# Nanobody variants against an HTH iclR-type domain-containing protein

The target is an HTH iclR-type domain-containing protein from Actinomycetes.

Target sequence: MAGNSASPGQSVSGRLLAVLDCFDVAHPALTLTEITTRADLSLSTARRLIGELVAWGGLERLPDGRHFRIGIRLWRVGSQH

Starting nanobody, numbered sequentially along the chain: QVQLQESGGGLEQAGDSLRLSCAASGLTVSDNSFGWFRQAPGKEREFVAYIFKLYGLSYYTNSVKGRFTISRDNAKNTVYLQMNSLKPEDTAVYYCARRGAGPDVTRAGFYAYWGQGTQVTVSS

The two are predicted to dock like this:
């Protein structure tokens, strides 16, 4: 049923990755609405997935309270390559 | 015109290794995310691996995790799939594709610019 939906430390799902996939060099910060549009997600689904990514450290909410950016966990992983 | 062309497939024995290449033209590999999919006879195309355009993040279907590695070489404008410890169950035509828009990076319907495929056959 809903076995893997809640655990941010266990695995990254295809939908969580679709949220991250919205970001690029030209768009390093995005709002909730921009993410829903780019990932073709409902608002409620996007809000939940963003919350999981923020809790995990894959996204960070910016000080303006509206924008998100790739979090230090992912930035640290990429720099090791 | 954007094109992706897979190569490197062949006939291997179980336990062997093989590296597939996906050469891109008309787009820049470093600006895009990519996926590898495979299709065995009589089956639907299934997700194998994904590489995010930033930070080297990758993701794999469970049956290949630990054995396959997706990577890229930006200077050669090419995406790779390193396949180690091959099993007969890995026998399929392998396709690369550029990640499009959509809510799930594991769904083939959200990818574009599919290559023609390269056959990998693994005998026991």
């Amino acid at each position: 049923m809903a076995g893997n939906s809640a655990s941010p430390g266990q695995s990254v799902s295809g939908r969580l990755l679709a949220v991250l996939d919205c970001f690029d060099v030209a768009h390093p910060a995005l709002t909730l609405t921009e993410i829903t549009t780019r990932a073709d997600l409902s608002l409620s689904t996007a809000r939940r997935l963003i919350g999981e990514l923020v809790a995990w450290g894959g996204l960070e909410r910016l000080p303006d309270g509206r924008h998100f950016r790739i979090g230090i966990r992912l930035w640290r992983v990429g720099s090791q390559h | 015109q954007v094109q992706l062309q897979e190569s490197g497939g062949g006939l291997e024995q179980a336990g062997d290794s093989l590296r597939l290449s996906c050469a891109a033209s008309g787009l820049t590999v470093s600006d895009n995310s990519f996926g590898w999919f495979r299709q065995a006879p009589g089956k639907e195309r299934e997700f194998v691996a994904y590489i995010f355009k930033l930070y080297g993040l990758s993701y794999y279907t469970n049956s290949v995790k630990g054995r396959f590695t997706i990577s890229r070489d930006n200077a050669k404008n090419t995406v790779y799939l390193q396949m180690n410890s091959l099993k007969p169950e890995d026998t399929a035509v392998y396709y690369c594709a550029r990640r499009g828009a959509g809510p799930d990076v594991t769904r083939a319907g959200f990818y574009a610019y599919w290559g023609q495929g390269t056959q990998v056959t693994v005998s026991s």

All structures and effects on binding described here are computed predictions, not measurements.

## CDR2 and CDR3 at the target surface

Changing the nanobody's Leu54 to Tyr is predicted to weaken binding. In the parent sequence, this CDR2 leucine only grazes the target's Phe23, Asp24 and Val25. The tyrosine instead rests against target Leu41 and Ser42, and the nanobody adopts a different pose. The larger ring may be hard to accommodate in the original arrangement, and the change is dropped.

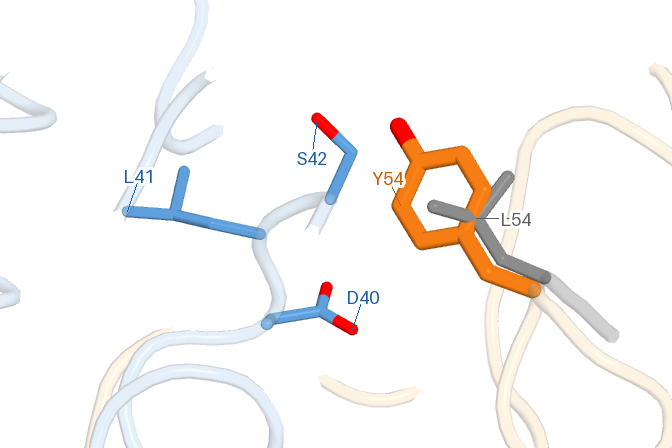
Leu54 to Tyr near target Asp40, Leu41 and Ser42, with the old binder laid onto the new pose (old side chain gray, new one orange, target residues blue). Each close-up shows one of several predicted models, with close polar atoms joined by dashes; the text counts only contacts that most of the models share.

The mutant carrying Tyr50 to Arg, in CDR2, is predicted to bind much worse. The parent tyrosine lies against target Leu17 and hydrogen-bonds to Asp21, whereas the mutant has no reliable docked position. Arginine could in principle pair with the aspartate, but it is probably a poor substitute for an aromatic ring beside the leucine.

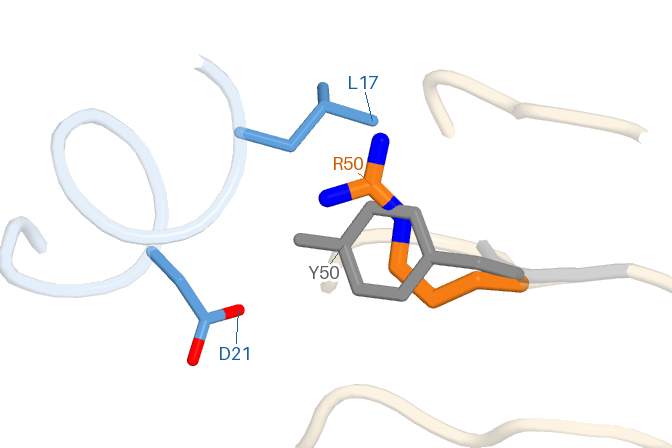
Tyr50 to Arg near target Leu17 and Asp21, with the mutant laid onto the parent's pose.

In CDR3, Asp104 to Gly is predicted to weaken binding sharply. The aspartate sits against Gly14 and Arg15 in a target helix, and without it the complex cannot be modelled with confidence. Glycine removes a negative charge near the arginine and adds flexibility to the loop, either of which could contribute.

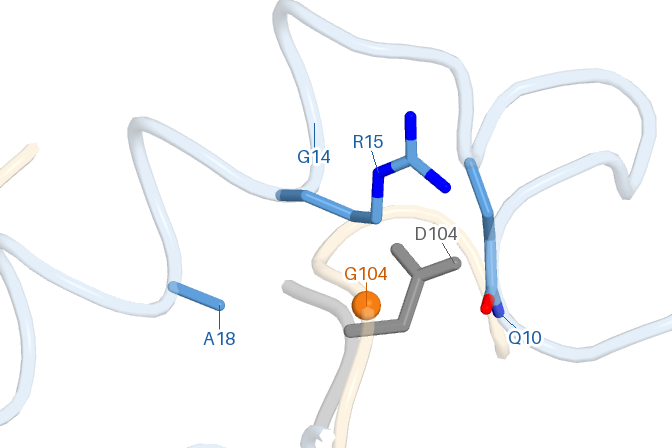
Asp104 to Gly, shown with target Gln10, Gly14, Arg15 and Ala18.

A mutant combining Tyr50 to Ser, Gly102 to Leu and Asp104 to Asn is predicted to bind far worse. Its placement is uncertain, so only the parent contacts offer clues. Serine removes the ring on target Leu17, and asparagine removes the charge beside Arg15. Leucine adds bulk where the CDR3 glycine skims target Ala18, Arg38, Ala39 and Asp40. The loss cannot be assigned to any one change.

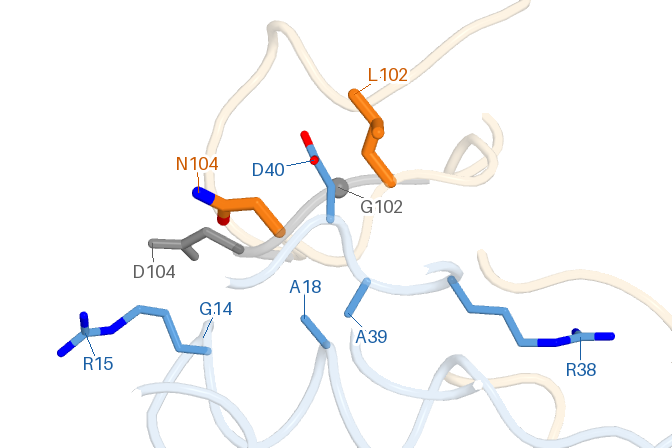
Asp104 to Asn and Gly102 to Leu near target Gly14, Arg15, Ala18 and Arg38 to Asp40, with the mutant laid onto the parent's pose.

## Polar and nonpolar contacts around CDR2

Lys53 to Pro is predicted to weaken binding severely. This CDR2 lysine forms a salt bridge with target Asp21, hydrogen-bonds to that residue's backbone and leans on Asp24. No dependable pose emerges with proline, which lacks both the charge and any hydrogen-bond donor and may also distort the loop.

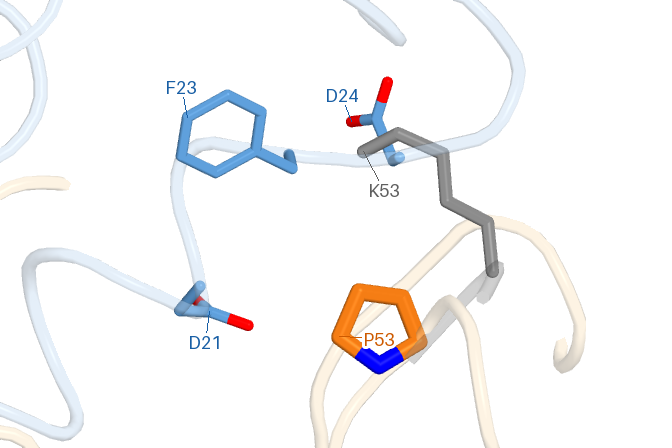
Lys53 to Pro, shown with target Asp21, Phe23 and Asp24.

With Leu57 to Arg, the nanobody is predicted to bind much worse. The parent's CDR2 leucine touches target Leu17 and Leu74, making a nonpolar contact across two helices. The mutant does not settle into a credible complex, plausibly because a charged group is costly to place against these leucines.

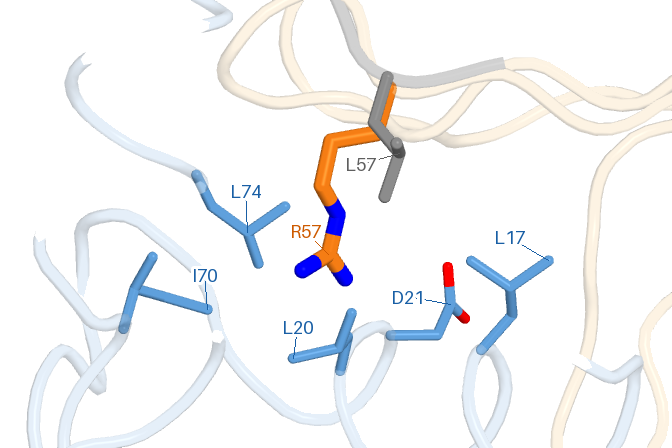
Leu57 to Arg near target Leu17, Leu20, Asp21, Ile70 and Leu74, with the mutant laid onto the parent's pose.

Together, Ser33 to Pro, Tyr55 to Asn and Pro103 to Gly are predicted to weaken binding greatly. In the parent, Ser33 of CDR1 hydrogen-bonds to target Asp21, Tyr55 of CDR2 covers Ile70, Leu74, Trp75 and Gly78, and Pro103 of CDR3 meets Asp40 and Leu41. The mutant gives up a hydroxyl, an aromatic ring and a loop constraint at once. It cannot be placed reliably, and the separate effects remain unknown.

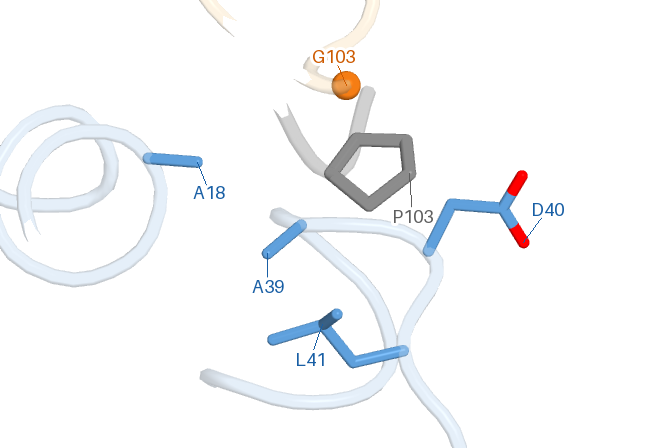
Pro103 to Gly near target Ala18, Ala39, Asp40 and Leu41, with the mutant laid onto the parent's pose.

The CDR2 mutant with Tyr50 to Leu, Leu57 to Tyr and Tyr59 to Phe is predicted to bind far worse. All three parent residues touch target Leu17. Tyr50 also hydrogen-bonds to Asp21, Leu57 reaches Leu74, and Tyr59 contacts Val12 and hydrogen-bonds to its backbone. The mutant's binding mode is unresolved, which suggests that hydrophobic character alone is not enough around Leu17. The starting nanobody remains the parent sequence.

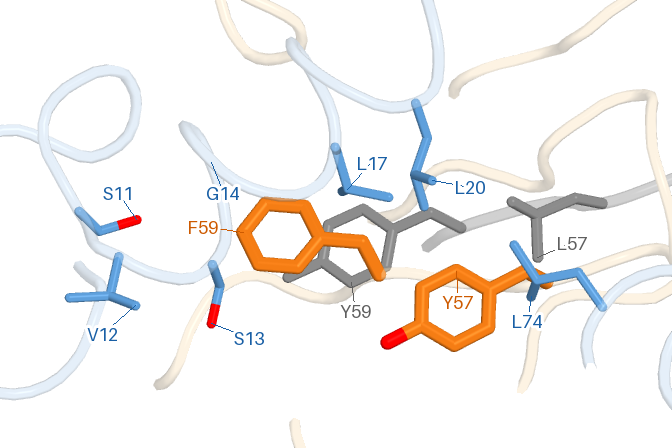
Tyr59 to Phe and Leu57 to Tyr, shown with target Ser11 to Gly14, Leu17, Leu20 and Leu74.

## The aromatic positions and neighbouring loops

Tyr50 to Trp is predicted to strengthen binding. The tyrosine's hydrogen bond to target Asp21 disappears, and the broader indole ring lies against both Leu17 and Asp21. Elsewhere, the nanobody's Leu54 now nestles against target Phe23, while its Arg99 loses close packing with Asp21. Aromatic coverage seems to matter more at position 50 than the hydrogen bond does, consistent with the poor showing of mutants carrying Arg, Ser or Leu there. This mutant becomes the parent sequence.

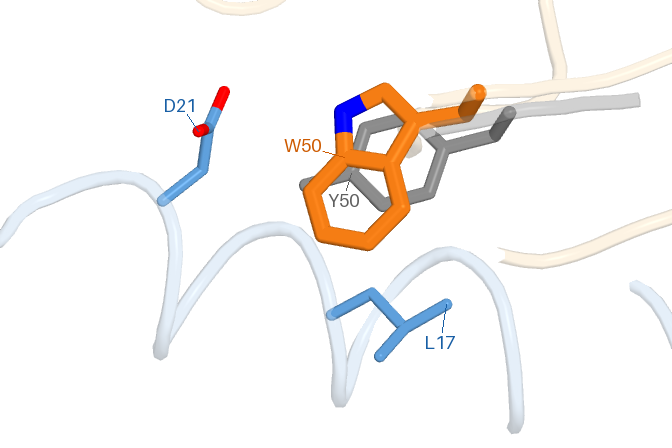
Tyr50 to Trp, shown with target Leu17 and Asp21.

On the Trp50 background, Asp104 to Tyr is predicted to weaken binding markedly. The parent aspartate still abuts target Gly14 and Arg15, while the tyrosine mutant yields no trustworthy pose. Since both a smaller and a larger side chain fare badly, the site probably favors the compact shape of aspartate, its negative charge, or both.

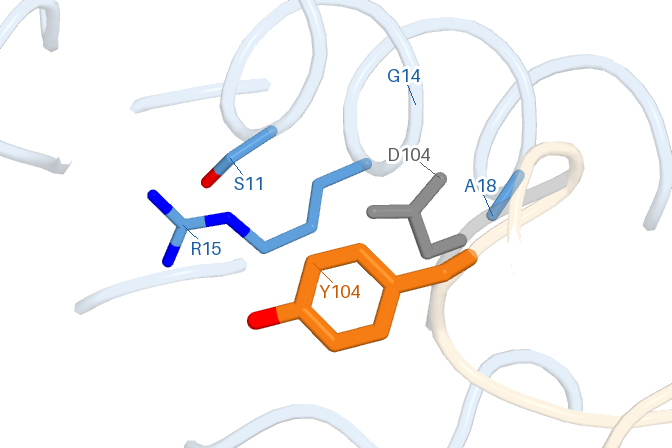
Asp104 to Tyr, shown with target Ser11, Gly14, Arg15 and Ala18.

A mutant with Ser33 to Asn, Tyr55 to Phe and Val105 to Thr is predicted to bind much worse. In the parent, Ser33 hydrogen-bonds to target Asp21, and Tyr55 lies on Ile70 and Trp75. Val105 in CDR3 fits against target Gly14, Leu17 and Ala18, with a backbone-to-backbone hydrogen bond to Gly14. The mutant's docking is uncertain. Asparagine may disturb the geometry at Asp21, and threonine brings a hydroxyl to a nonpolar patch, but neither is tested alone.

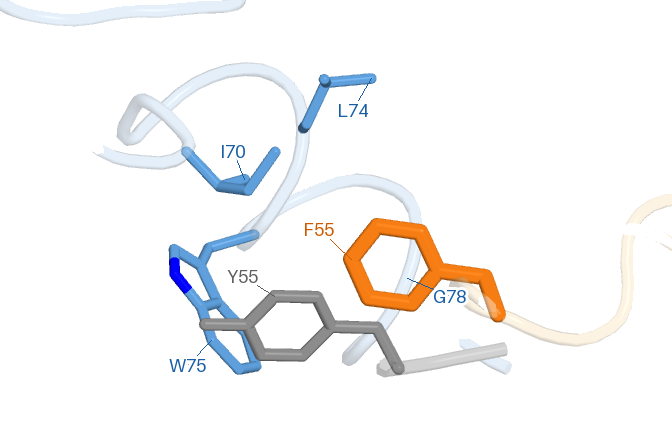
Tyr55 to Phe, shown with target Ile70, Leu74, Trp75 and Gly78.

Combining Phe52 to Ser, Pro103 to Arg and Asp104 to Ile is predicted to weaken binding drastically. The parent's Phe52, in CDR2, spans target Leu20, Asp21 and Ile70, a surface too broad for serine to cover. The other changes replace the proline against target Leu41 and the acidic group beside Arg15. No convincing complex is obtained, and any of the three could be responsible.

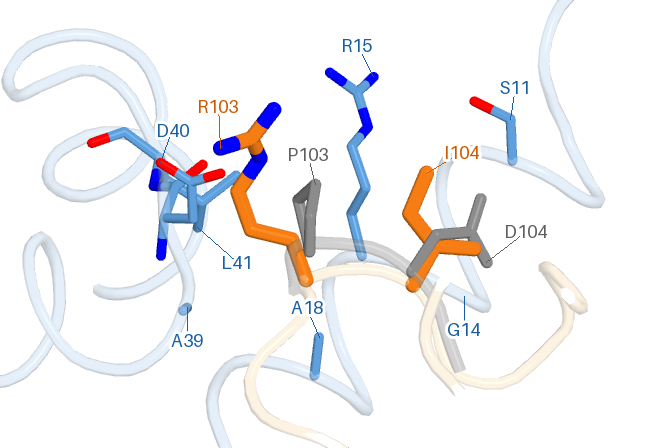
Pro103 to Arg and Asp104 to Ile near target Gly14, Arg15, Ala18 and Ala39 to Leu41, with the mutant laid onto the parent's pose.

Tyr59 to Phe on its own is predicted to leave binding essentially unchanged. In the Trp50 parent, the tyrosine rests on target Leu17 and no longer makes the hydrogen bond to Val12 seen in the starting design. Phenylalanine keeps the Leu17 contact and also touches Ser13. The hydroxyl therefore appears dispensable here, and the parent sequence stays as it is.

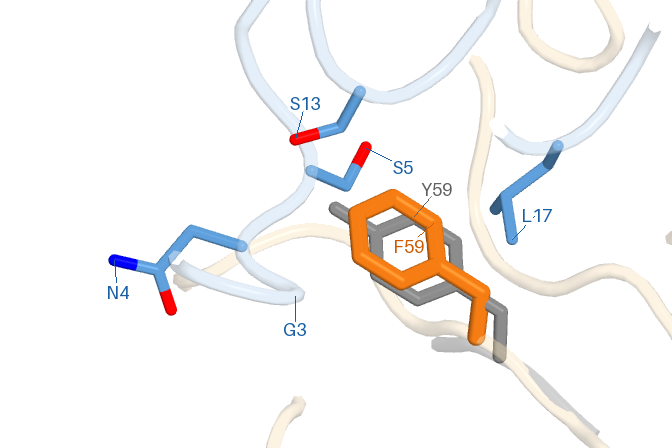
Tyr59 to Phe, shown with target Gly3, Asn4, Ser5, Ser13 and Leu17.

With Tyr55 to Phe, Tyr59 to Phe and Val105 to Ile, the nanobody is predicted to bind better. Phe55 keeps the tyrosine's contacts with target Ile70 and Trp75 and extends to Leu74 and Gly78, while Phe59 stays on Leu17. Ile105 retains the backbone hydrogen bond to target Gly14 and the contacts with Gly14, Leu17 and Ala18. Each change makes a side chain more hydrophobic, which plausibly suits these largely nonpolar surfaces. Phe59 alone has no clear effect, but the contributions within this combination are not separated. All three changes join Trp50 in the parent sequence.

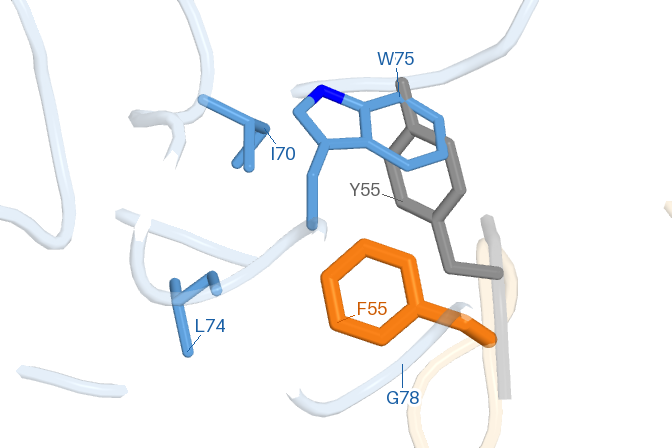
Tyr55 to Phe, shown with target Ile70, Leu74, Trp75 and Gly78.

## CDR3 and the helix bearing Asp21

Ala108 to Gly is predicted to weaken binding substantially. This CDR3 alanine has no persistent contact with the target, yet the mutant cannot be docked with any certainty. The contacts do not explain the result, although glycine might loosen the loop that presents residues 103 to 105.

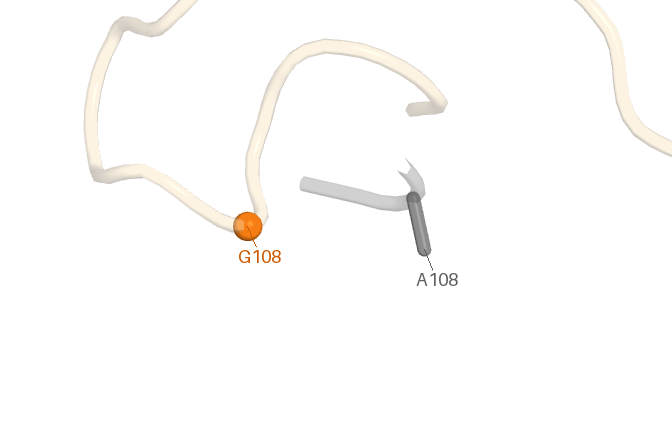
Ala108 to Gly, with the mutant laid onto the parent's pose and no target residue close enough to be drawn.

The CDR3 mutant carrying Gly102 to Met, Asp104 to Leu and Ile105 to Gln is predicted to bind far worse. Methionine adds bulk where glycine brushes target Ala18 and Arg38 to Asp40, and leucine removes the charge next to Arg15. Glutamine places a polar amide where isoleucine meets target Gly14, Leu17 and Ala18. Each is a plausible liability, but with no well-defined pose they cannot be told apart.

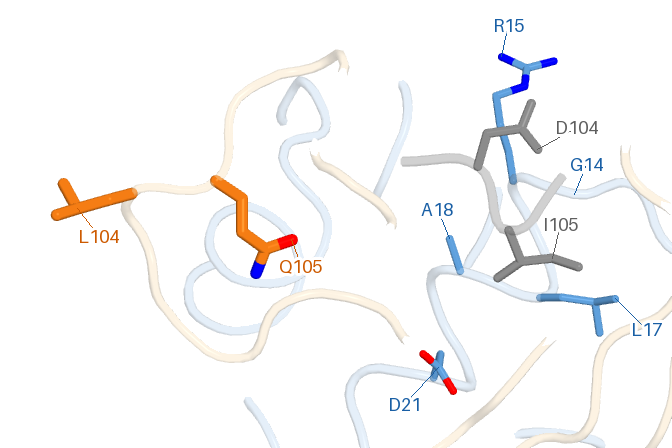
Ile105 to Gln and Asp104 to Leu near target Gly14, Arg15, Leu17, Ala18 and Asp21, with the mutant laid onto the parent's pose.

Lys53 to Ser is predicted to weaken binding. The salt bridge to target Asp21, the hydrogen bond to its backbone and the contact with Asp24 are all lost. Serine instead hydrogen-bonds to the backbone of target Phe23, and the nanobody's Arg99 moves into close contact with Asp21. These gains apparently fall short of what a long, positive side chain provides beside the aspartates, so lysine is kept.

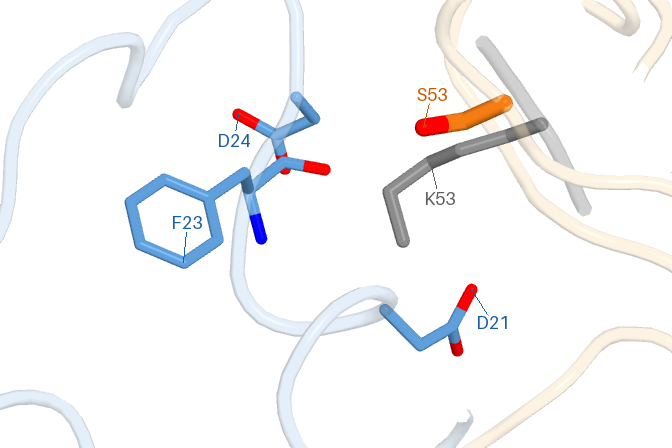
Lys53 to Ser, shown with target Asp21, Phe23 and Asp24.

For Ile105 to Phe, the nanobody is predicted to bind much worse. Isoleucine lies close against target Gly14, Leu17 and Ala18, while the phenylalanine mutant has no dependable orientation on the target. Valine and isoleucine both fit here, so the ring is probably too large, and it may pull the backbone away from its hydrogen bond to Gly14.

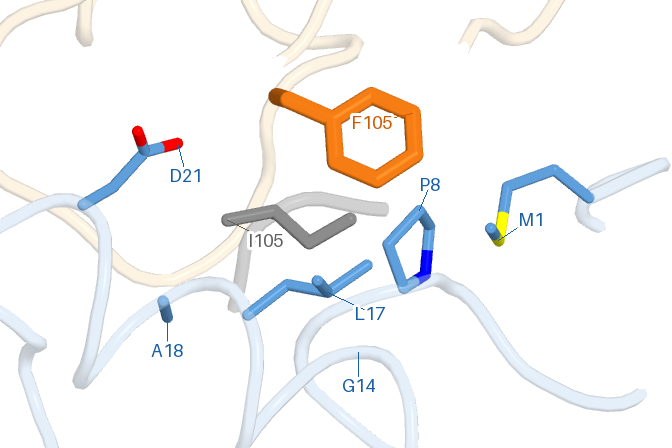
Ile105 to Phe, shown with target Met1, Pro8, Gly14, Leu17, Ala18 and Asp21.

## The interface as a whole

The best design carries Tyr50 to Trp, Tyr55 to Phe, Tyr59 to Phe and Val105 to Ile. It is predicted to bind better than the starting nanobody, and its interface is modelled with moderate confidence.

Final sequence: QVQLQESGGGLEQAGDSLRLSCAASGLTVSDNSFGWFRQAPGKEREFVAWIFKLFGLSFYTNSVKGRFTISRDNAKNTVYLQMNSLKPEDTAVYYCARRGAGPDITRAGFYAYWGQGTQVTVSS

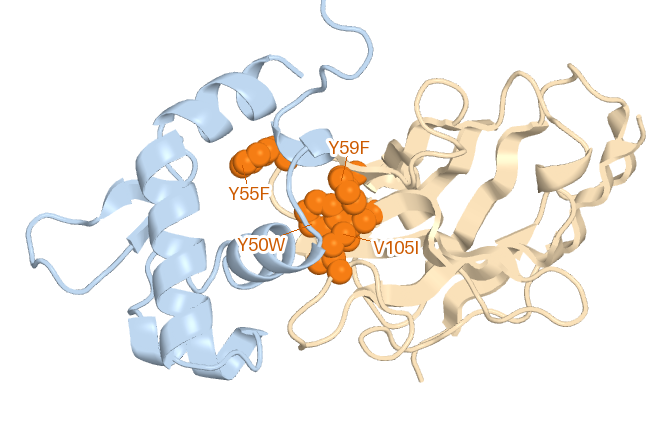
The whole final complex, with the target pale blue, the nanobody pale orange and side chains that differ from the start shown as orange spheres.

The predictions favor a binder that meets target Asp21 with polar groups and covers the surrounding nonpolar surface. The nanobody's Lys53 and Arg99 supply salt bridges to Asp21, and Ser33 supplies a hydrogen bond. In CDR2, the favored arrangement has a large aromatic residue, preferably Trp, at position 50 over target Leu17, and Phe52 on Leu20 and Ile70. Phe55 covers target Ile70, Leu74, Trp75 and Gly78, while either Phe or Tyr serves at position 59. Leucine is preferred to Tyr at position 54, beside target Phe23, and to Arg at position 57.

In CDR3, the predictions favor Asp104 beside target Arg15 and a branched aliphatic residue, Ile or Val, at position 105, with its backbone bonded to target Gly14. Gly102 and Pro103 are retained, although they are changed only in combinations. The modelled results argue against removing the charge at position 53 or 104, placing arginine against target Leu17, putting an aromatic ring at position 105, or introducing glycine at position 108, even though that position makes no lasting contact with the target.